# Side-chain replacements in a minibinder against a DUF2958 protein

The target was a bacterial DUF2958 domain-containing protein.

Target sequence: MKLLSDEQAEKLPPLYATENIATKDKIVKIKFFTPDSNWTWYAVEYDKNEKIFFGFVNGHYPEWGYFSLEELEQIKGPLGLHIERDIHFKEQPFGQIKELQ

Starting binder sequence: GMTEEEKKEEIKKLKKEFKENFKKAEDLIKKLEKEGKKFDKEKSEYMMEKWKKKFNKARKDKSLNNLTKVKRGRMYISLLGRVIRYLDYALSQ

Here is the predicted structure of the unmutated complex.
């Protein structure tokens, strides 16, 4: 299964669309994770042409910033497993994500 | 918002910032090698060069307005920053 389907890409607003929305109120649409490690990516915005997300990365350091689809597709964890999209994740405001609290 | 003059000044600042961060990444790689740390050098250098090319292309693109150049410049600096954070992490291990 593709990491990001065309249907899911359509649900994400373009880059900068949420720049005037408070961080806690930005809607996270998609979560990606490492099945064999502890990294997570929470996507808020996406540029279809550049294939670049804006969102929150909980990895080496928790941070807001940009990450690319190419980056996600190339990452393999310590057991050689690819990053997966969390199909159970329901879109919600960033401030309401309990696993980050 | 920013005036046209403020956007032009910001573009100059972003060029300097990208150059400084690119050198920081290069220095981190040299330090990792000197200390014998395990890290993915090939991937790091690939991503550094990719973001450098995209940063310079956007900055020089006459079809882009100055606000777009500012926003893209900040984006590529952020993406370069992810390489730096990986290298910092590898050095701390």
């Amino acid at each position: 299964m593709k990491l990001l389907s065309d249907e899911q890409a359509e649900k994400l607003p373009p880059l900068y669309a949420t720049e005037n929305i408070a961080t806690k109120d930005k809607i996270v649409k998609i979560k990606f994770f490492t099945p064999d490690s502890n990294w997570t990516w929470y996507a808020v915005e996406y540029d279809k042409n550049e294939k670049i997300f804006f969102g929150f990365v909980n990895g080496h350091y928790p941070e807001w910033g940009y990450f690319s689809l190419e980056e996600l597709e190339q990452i393999k964890g310590p057991l050689g497993l690819h990053i997966e999209r969390d199909i159970h994740f329901k879109e919600q405001p960033f401030g309401q994500i309990k696993e980050l609290q | 918002g920013m005036t046209e003059e403020e956007k032009k000044e910001e573009i100059k600042k972003l060029k300097k910032e990208f150059k400084e961060n690119f050198k920081k990444a290069e220095d981190l790689i040299k330090k990792l090698e000197k200390e014998g740390k395990k890290f993915d050098k090939e991937k790091s250098e690939y991503m550094m060069e990719k973001w450098k090319k995209k940063f310079n292309k956007a900055r020089k693109d006459k079809s882009l307005n100055n606000l777009t150049k500012v926003k893209r410049g900040r984006m590529y600096i952020s993406l370069l920053g992810r390489v730096i954070r990986y290298l910092d992490y590898a050095l701390s291990q």

All structures and effects on binding described here were computed, and none has been tested by experiment.

1. The first candidate carried K71->A in binder helix 3. The lysine had packed against target Y16, made a backbone hydrogen bond to it and formed a salt bridge with target E19. Predicted affinity fell, so the starting binder remained the parent sequence. Alanine only grazed Y16 and was presumably too short to replace those interactions.

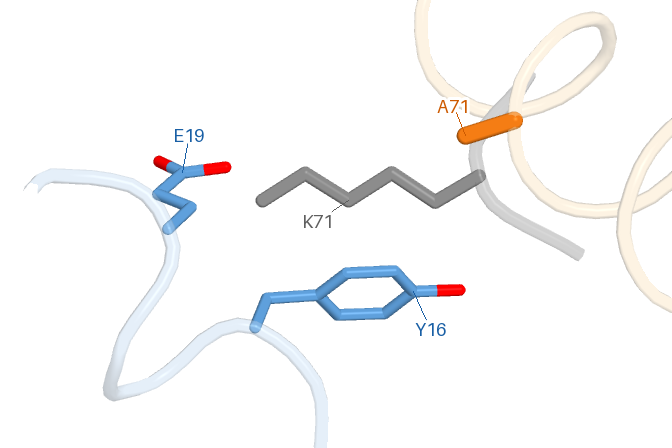
K71->A is shown with the old side chain in gray, the new one in orange and target Y16 and E19 in blue. The close-ups each come from a single predicted structure, whose polar contacts are dashed; only those that persist from model to model count as bonds in the text.

2. L79->I altered a helix 3 leucine that rested on target I52, Y66 and F67. This candidate was predicted to bind worse and was set aside. Isoleucine kept I52 and Y66 but lost F67, suggesting that shape mattered as well as hydrophobicity.

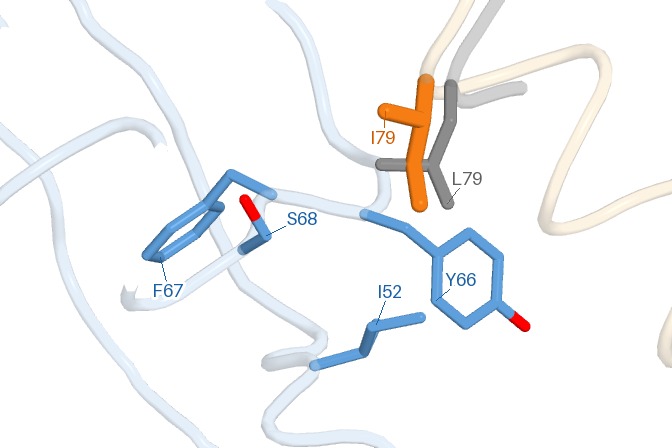
L79->I is shown with target I52, Y66, F67 and S68.

3. K71->T put threonine in place of the lysine that engaged target Y16 and E19. Predicted binding was greatly reduced, and the parent sequence stayed. The complex could not be modeled reliably, leaving no contacts to explain the result.

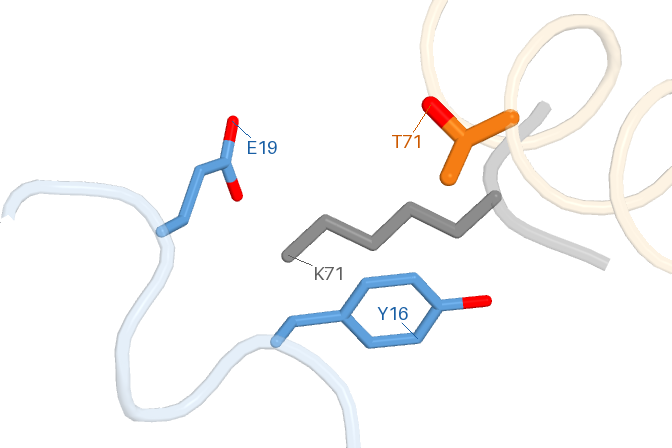
K71->T appears beside target Y16 and E19.

4. R82->H replaced a helix 3 arginine that lay against target V57, F67 and E71 and paired with the charge of E71. The predicted effect was negative, so arginine was retained. No dependable binding geometry emerged, although a shorter, mostly neutral histidine would plausibly serve an acidic partner less well.

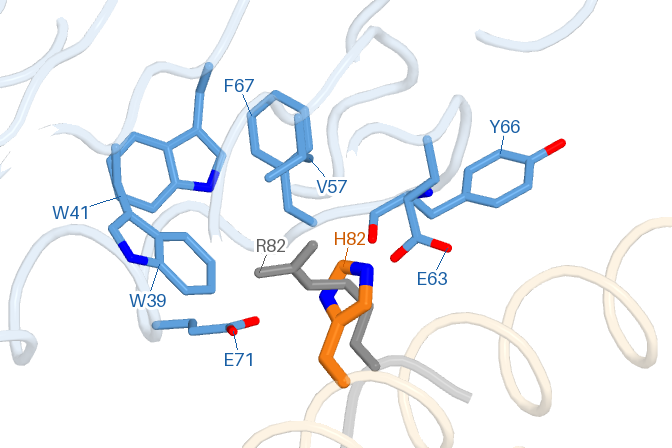
R82->H is shown among target residues including V57, E63, F67 and E71.

5. M75->T changed a helix 3 methionine that contacted target I52 and Y66. Predicted affinity rose, and this candidate became the parent sequence. Threonine kept Y66 and hydrogen-bonded to target Y16, while binder R72 gained a salt bridge with target D47. These polar interactions probably outweighed the lost contact with I52.

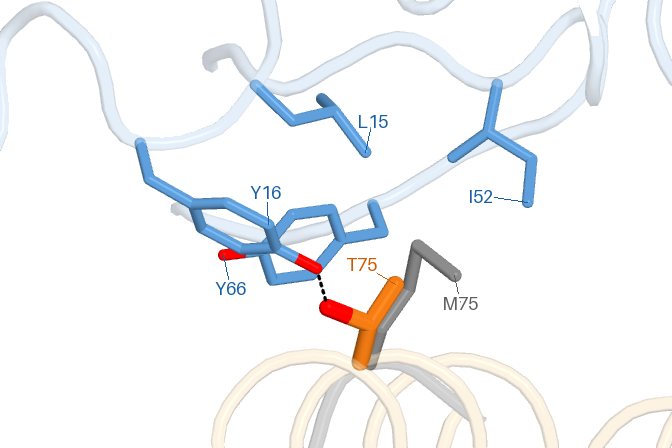
M75->T is shown with target L15, Y16, I52 and Y66.

6. R72->E reversed the charge of the helix 3 residue now paired with target D47. Predicted binding was essentially unchanged, and the replacement was not kept. Glutamate merely brushed target Y16, while binder S78 gained a hydrogen bond to the backbone of target Y66. Either the salt bridge contributed little or the new bond offset its loss.

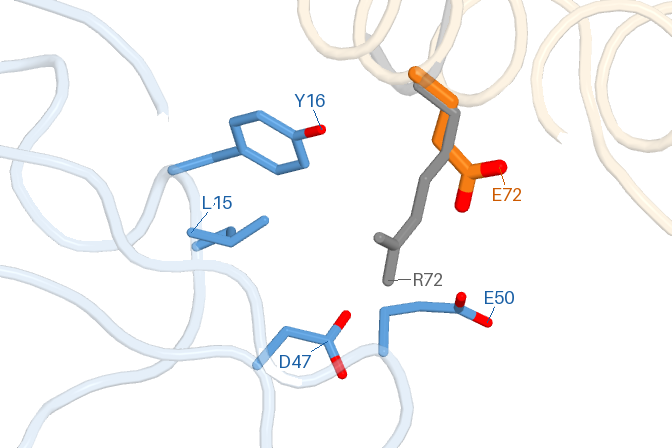
R72->E appears with target L15, Y16, D47 and E50.

7. K71->H placed a ring where lysine had met target Y16 and E19. It was predicted to be neutral, and lysine stayed. Histidine preserved the packing and backbone hydrogen bond with Y16 and hydrogen-bonded to E19; the binder S78 bond also appeared. A polar side chain reaching both partners may thus suffice without a full positive charge.

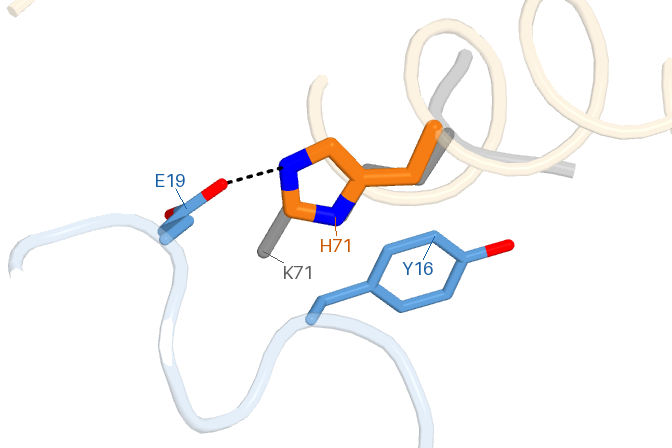
K71->H is drawn next to target Y16 and E19.

8. K71->V exchanged the same lysine, the partner of target Y16 and E19, for valine. The candidate was predicted to bind much worse and was dropped. Its placement on the target was uncertain. Since valine and threonine both fared worse than alanine, branching near the backbone may have added a penalty beyond short reach.

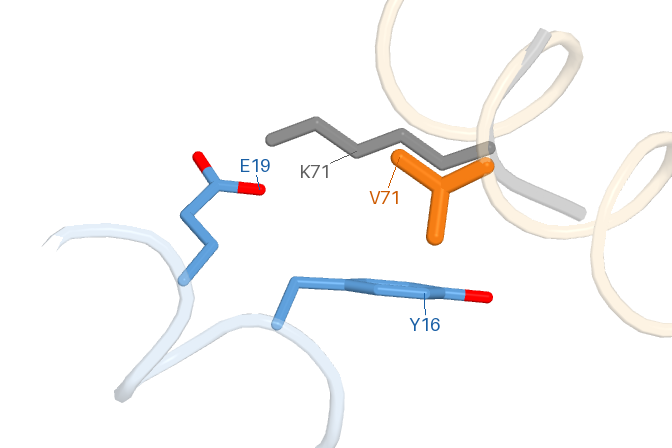
K71->V is overlaid on the parent's pose beside target Y16 and E19.

9. In helix 2, K43->F replaced a lysine that by now only skimmed target Q74 and I75. Predicted binding was greatly improved, and F43 joined T75 in the parent sequence. The ring lay against target E70, E71 and Q74, probably covering the nonpolar stretches of these polar helix residues. Elsewhere, binder D40 hydrogen-bonded to target Q74, binder W51 reached target I52, and binder S78 bonded to the backbone of target Y66.

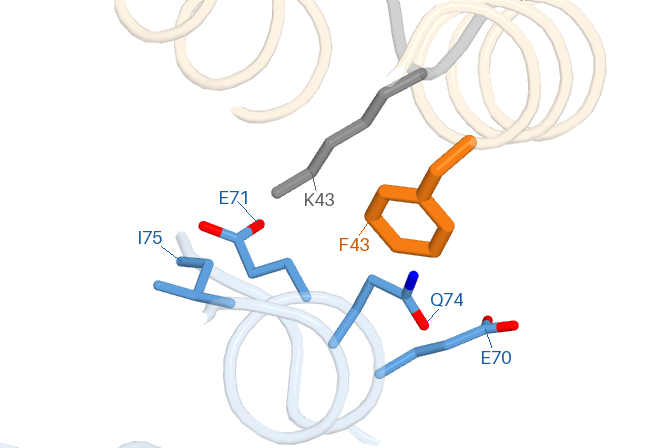
K43->F is shown with target E70, E71, Q74 and I75.

10. F43->V substituted a smaller hydrophobic group for the ring on target E70, E71 and Q74. Predicted affinity fell sharply, so phenylalanine remained. Valine reached only Q74, and binder D40 lost its hydrogen bond. Binder M47 picked up E70 and E71 but apparently could not stand in for a broad ring.

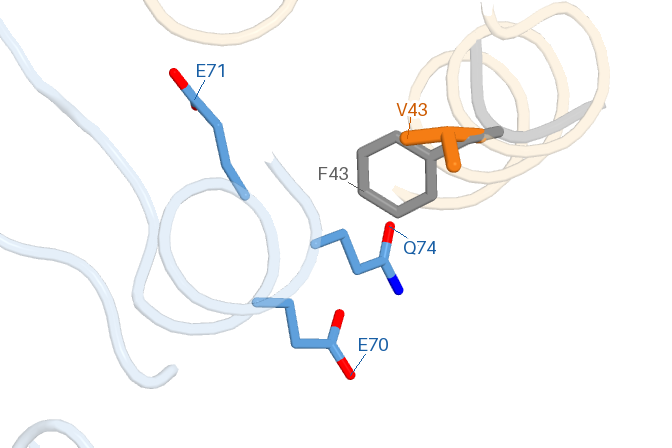
F43->V appears beside target E70, E71 and Q74.

11. R82->L removed an arginine that now touched target V57, Y66, F67 and E71 and formed salt bridges with target E63 and E71. The replacement was predicted to be strongly deleterious and was discarded. Leucine held only F67, and binder D40 and Y76 lost their hydrogen bonds, although binder M47 gained contact with E71. The site likely needed both length and charge.

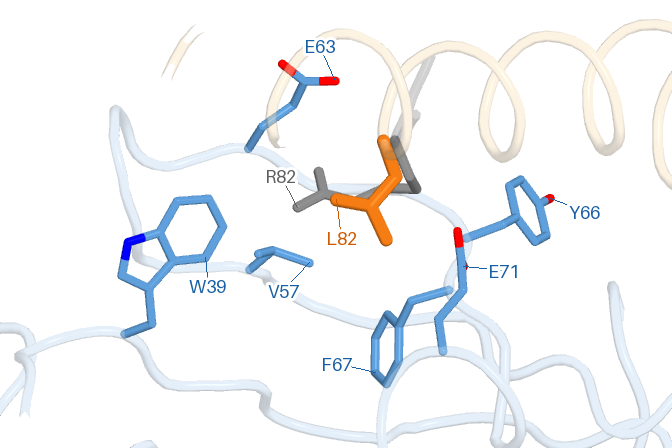
R82->L is shown with target residues including V57, E63, Y66, F67 and E71.

12. R72->V and Y76->N were made together in helix 3. In this parent, R72 had only a glancing contact with target Y16, and Y76 hydrogen-bonded to target E50. The predicted effect was strongly negative, and neither was kept. No trustworthy model of the complex resulted, and the two effects could not be separated.

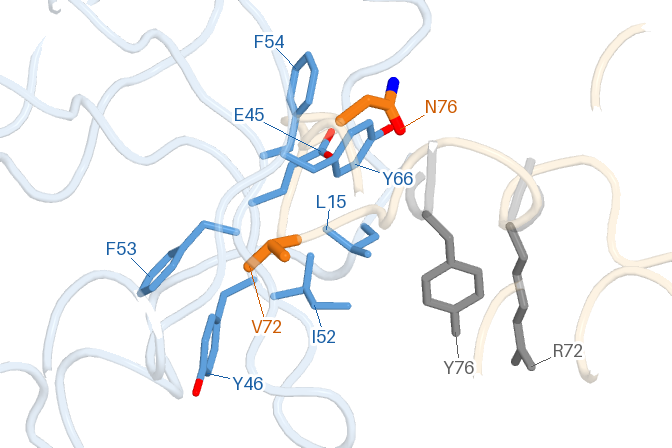
R72->V and Y76->N are overlaid on the parent's pose, with target residues including L15, I52 and Y66.

13. R85->Q and D88->E were combined near the end of helix 3. R85 had packed against target Y61 and E63, with a hydrogen bond to the former and a salt bridge to the latter; D88 had no lasting target contact. The candidate was predicted to bind better, and both replacements entered the parent sequence. Q85 nestled against target W39, H60 and Y61 and hydrogen-bonded to the Y61 backbone, E88 lightly touched H60 and Y61, and binder R82 lost target V57. Glutamine's fit among these aromatic loop residues may have helped, but neither replacement was tried alone.

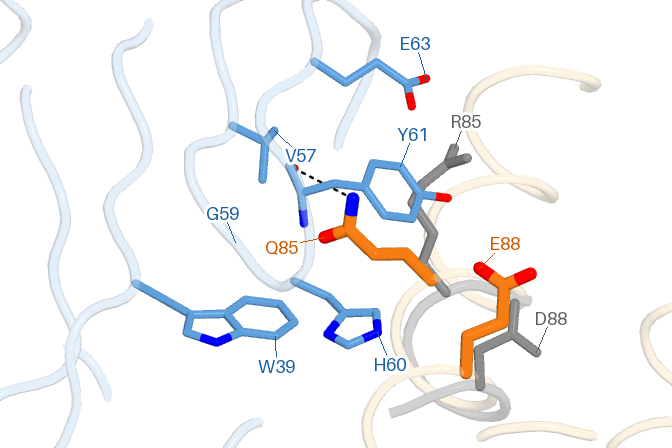
R85->Q and D88->E are shown with target residues including W39, H60, Y61 and E63.

14. R82->K exchanged one basic residue for another, where arginine paired with target E63 and leaned on target F67 and E71. Predicted affinity fell steeply, and arginine was retained. Lysine kept only the salt bridge. Binder S78 lost its hydrogen bond and binder Q85 lost target W39 and H60, though binder K71 regained a backbone bond to target Y16. Charge alone seemed insufficient, perhaps because arginine's flat guanidinium group also supplied packing.

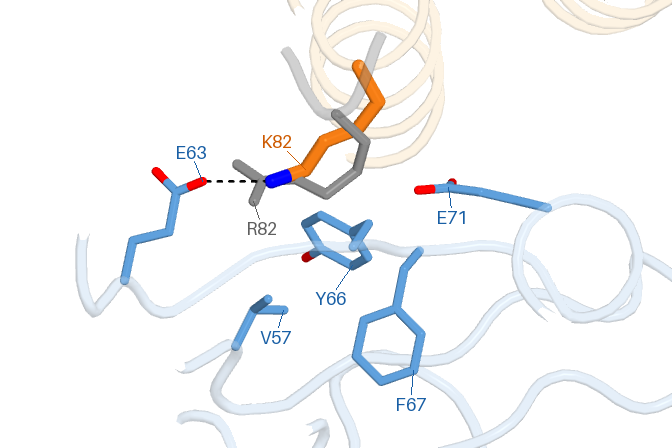
R82->K appears among target V57, E63, Y66, F67 and E71.

15. S78->E and Y89->I changed two helix 3 residues. Serine had touched target Y66 and bonded to its backbone, while tyrosine had rested on target W39 and H60. Predicted binding was greatly reduced, and the parent sequence stood. E78 still touched Y66 but lacked the hydrogen bond, and I89 kept only H60. Binder F43 and Q85 also lost contacts, while binder K71, R72 and Y76 gained some. Either replacement, or both, could have been responsible.

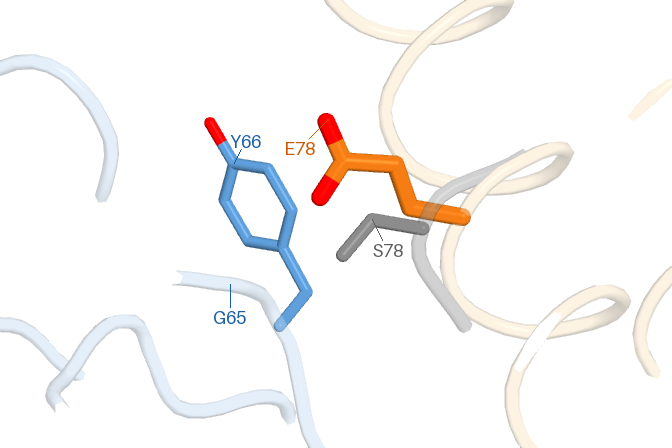
S78->E is shown beside target G65 and Y66.

16. Y89->F removed the hydroxyl from the ring lying on target W39 and H60. Predicted binding was about the same, and tyrosine stayed. Phenylalanine kept both contacts, suggesting that the hydroxyl added little.

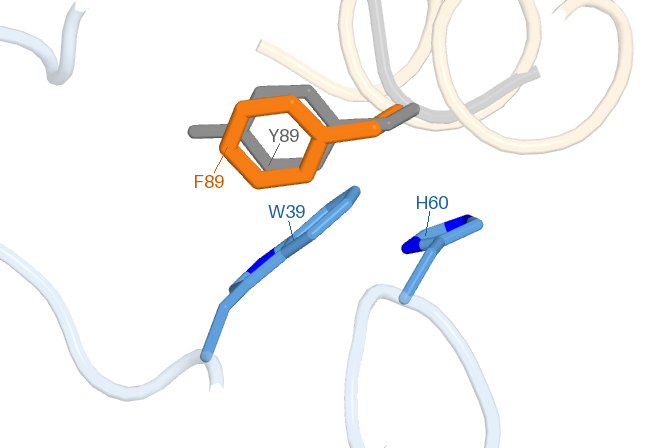
Y89->F is drawn with target W39 and H60.

The best design overall was candidate 13, which carried K43->F, M75->T, R85->Q and D88->E. It was predicted to bind much better than the starting binder, and its interface was modeled with confidence.

Final binder sequence: GMTEEEKKEEIKKLKKEFKENFKKAEDLIKKLEKEGKKFDKEFSEYMMEKWKKKFNKARKDKSLNNLTKVKRGRTYISLLGRVIQYLEYALSQ

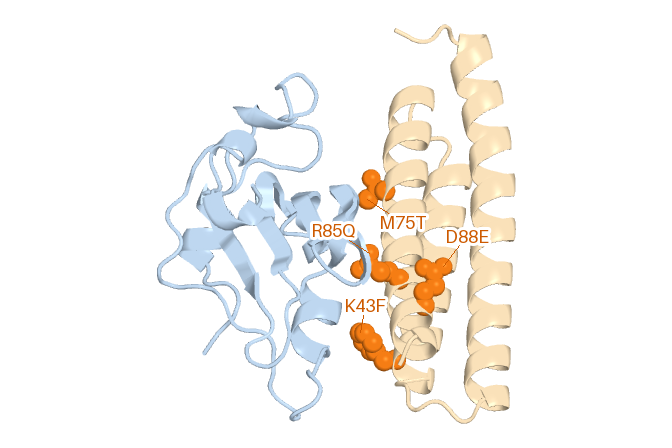
The final complex is shown with the target in pale blue, the binder in pale orange and the side chains that differ from the start as orange spheres.

On binder helix 2, the predictions favored a broad aromatic side chain at position 43, against target E70, E71 and Q74. On helix 3, they favored lysine or histidine at 71 for target Y16 and E19, threonine at 75 to hydrogen-bond to Y16, and leucine at 79 for target I52, Y66 and F67. Arginine was preferred at 82, where it combined a salt bridge to target E63 with packing on F67 and E71.

The target's W39, H60 and Y61 were best served by glutamine at binder position 85, tried only alongside E88, and by tyrosine or phenylalanine at 89. Binder Y76 and S78 supplied hydrogen bonds to target E50 and Y66, but neither was varied alone. Binder Y46 and K50 engaged target E70, and binder W51 covered target I52 and S68, though these positions were never varied.

The predictions disfavored short side chains at binder position 71, especially branched ones, as well as valine at 43, isoleucine at 79, and histidine, leucine or even lysine at 82. They also weighed against pairing V72 with N76, or E78 with I89.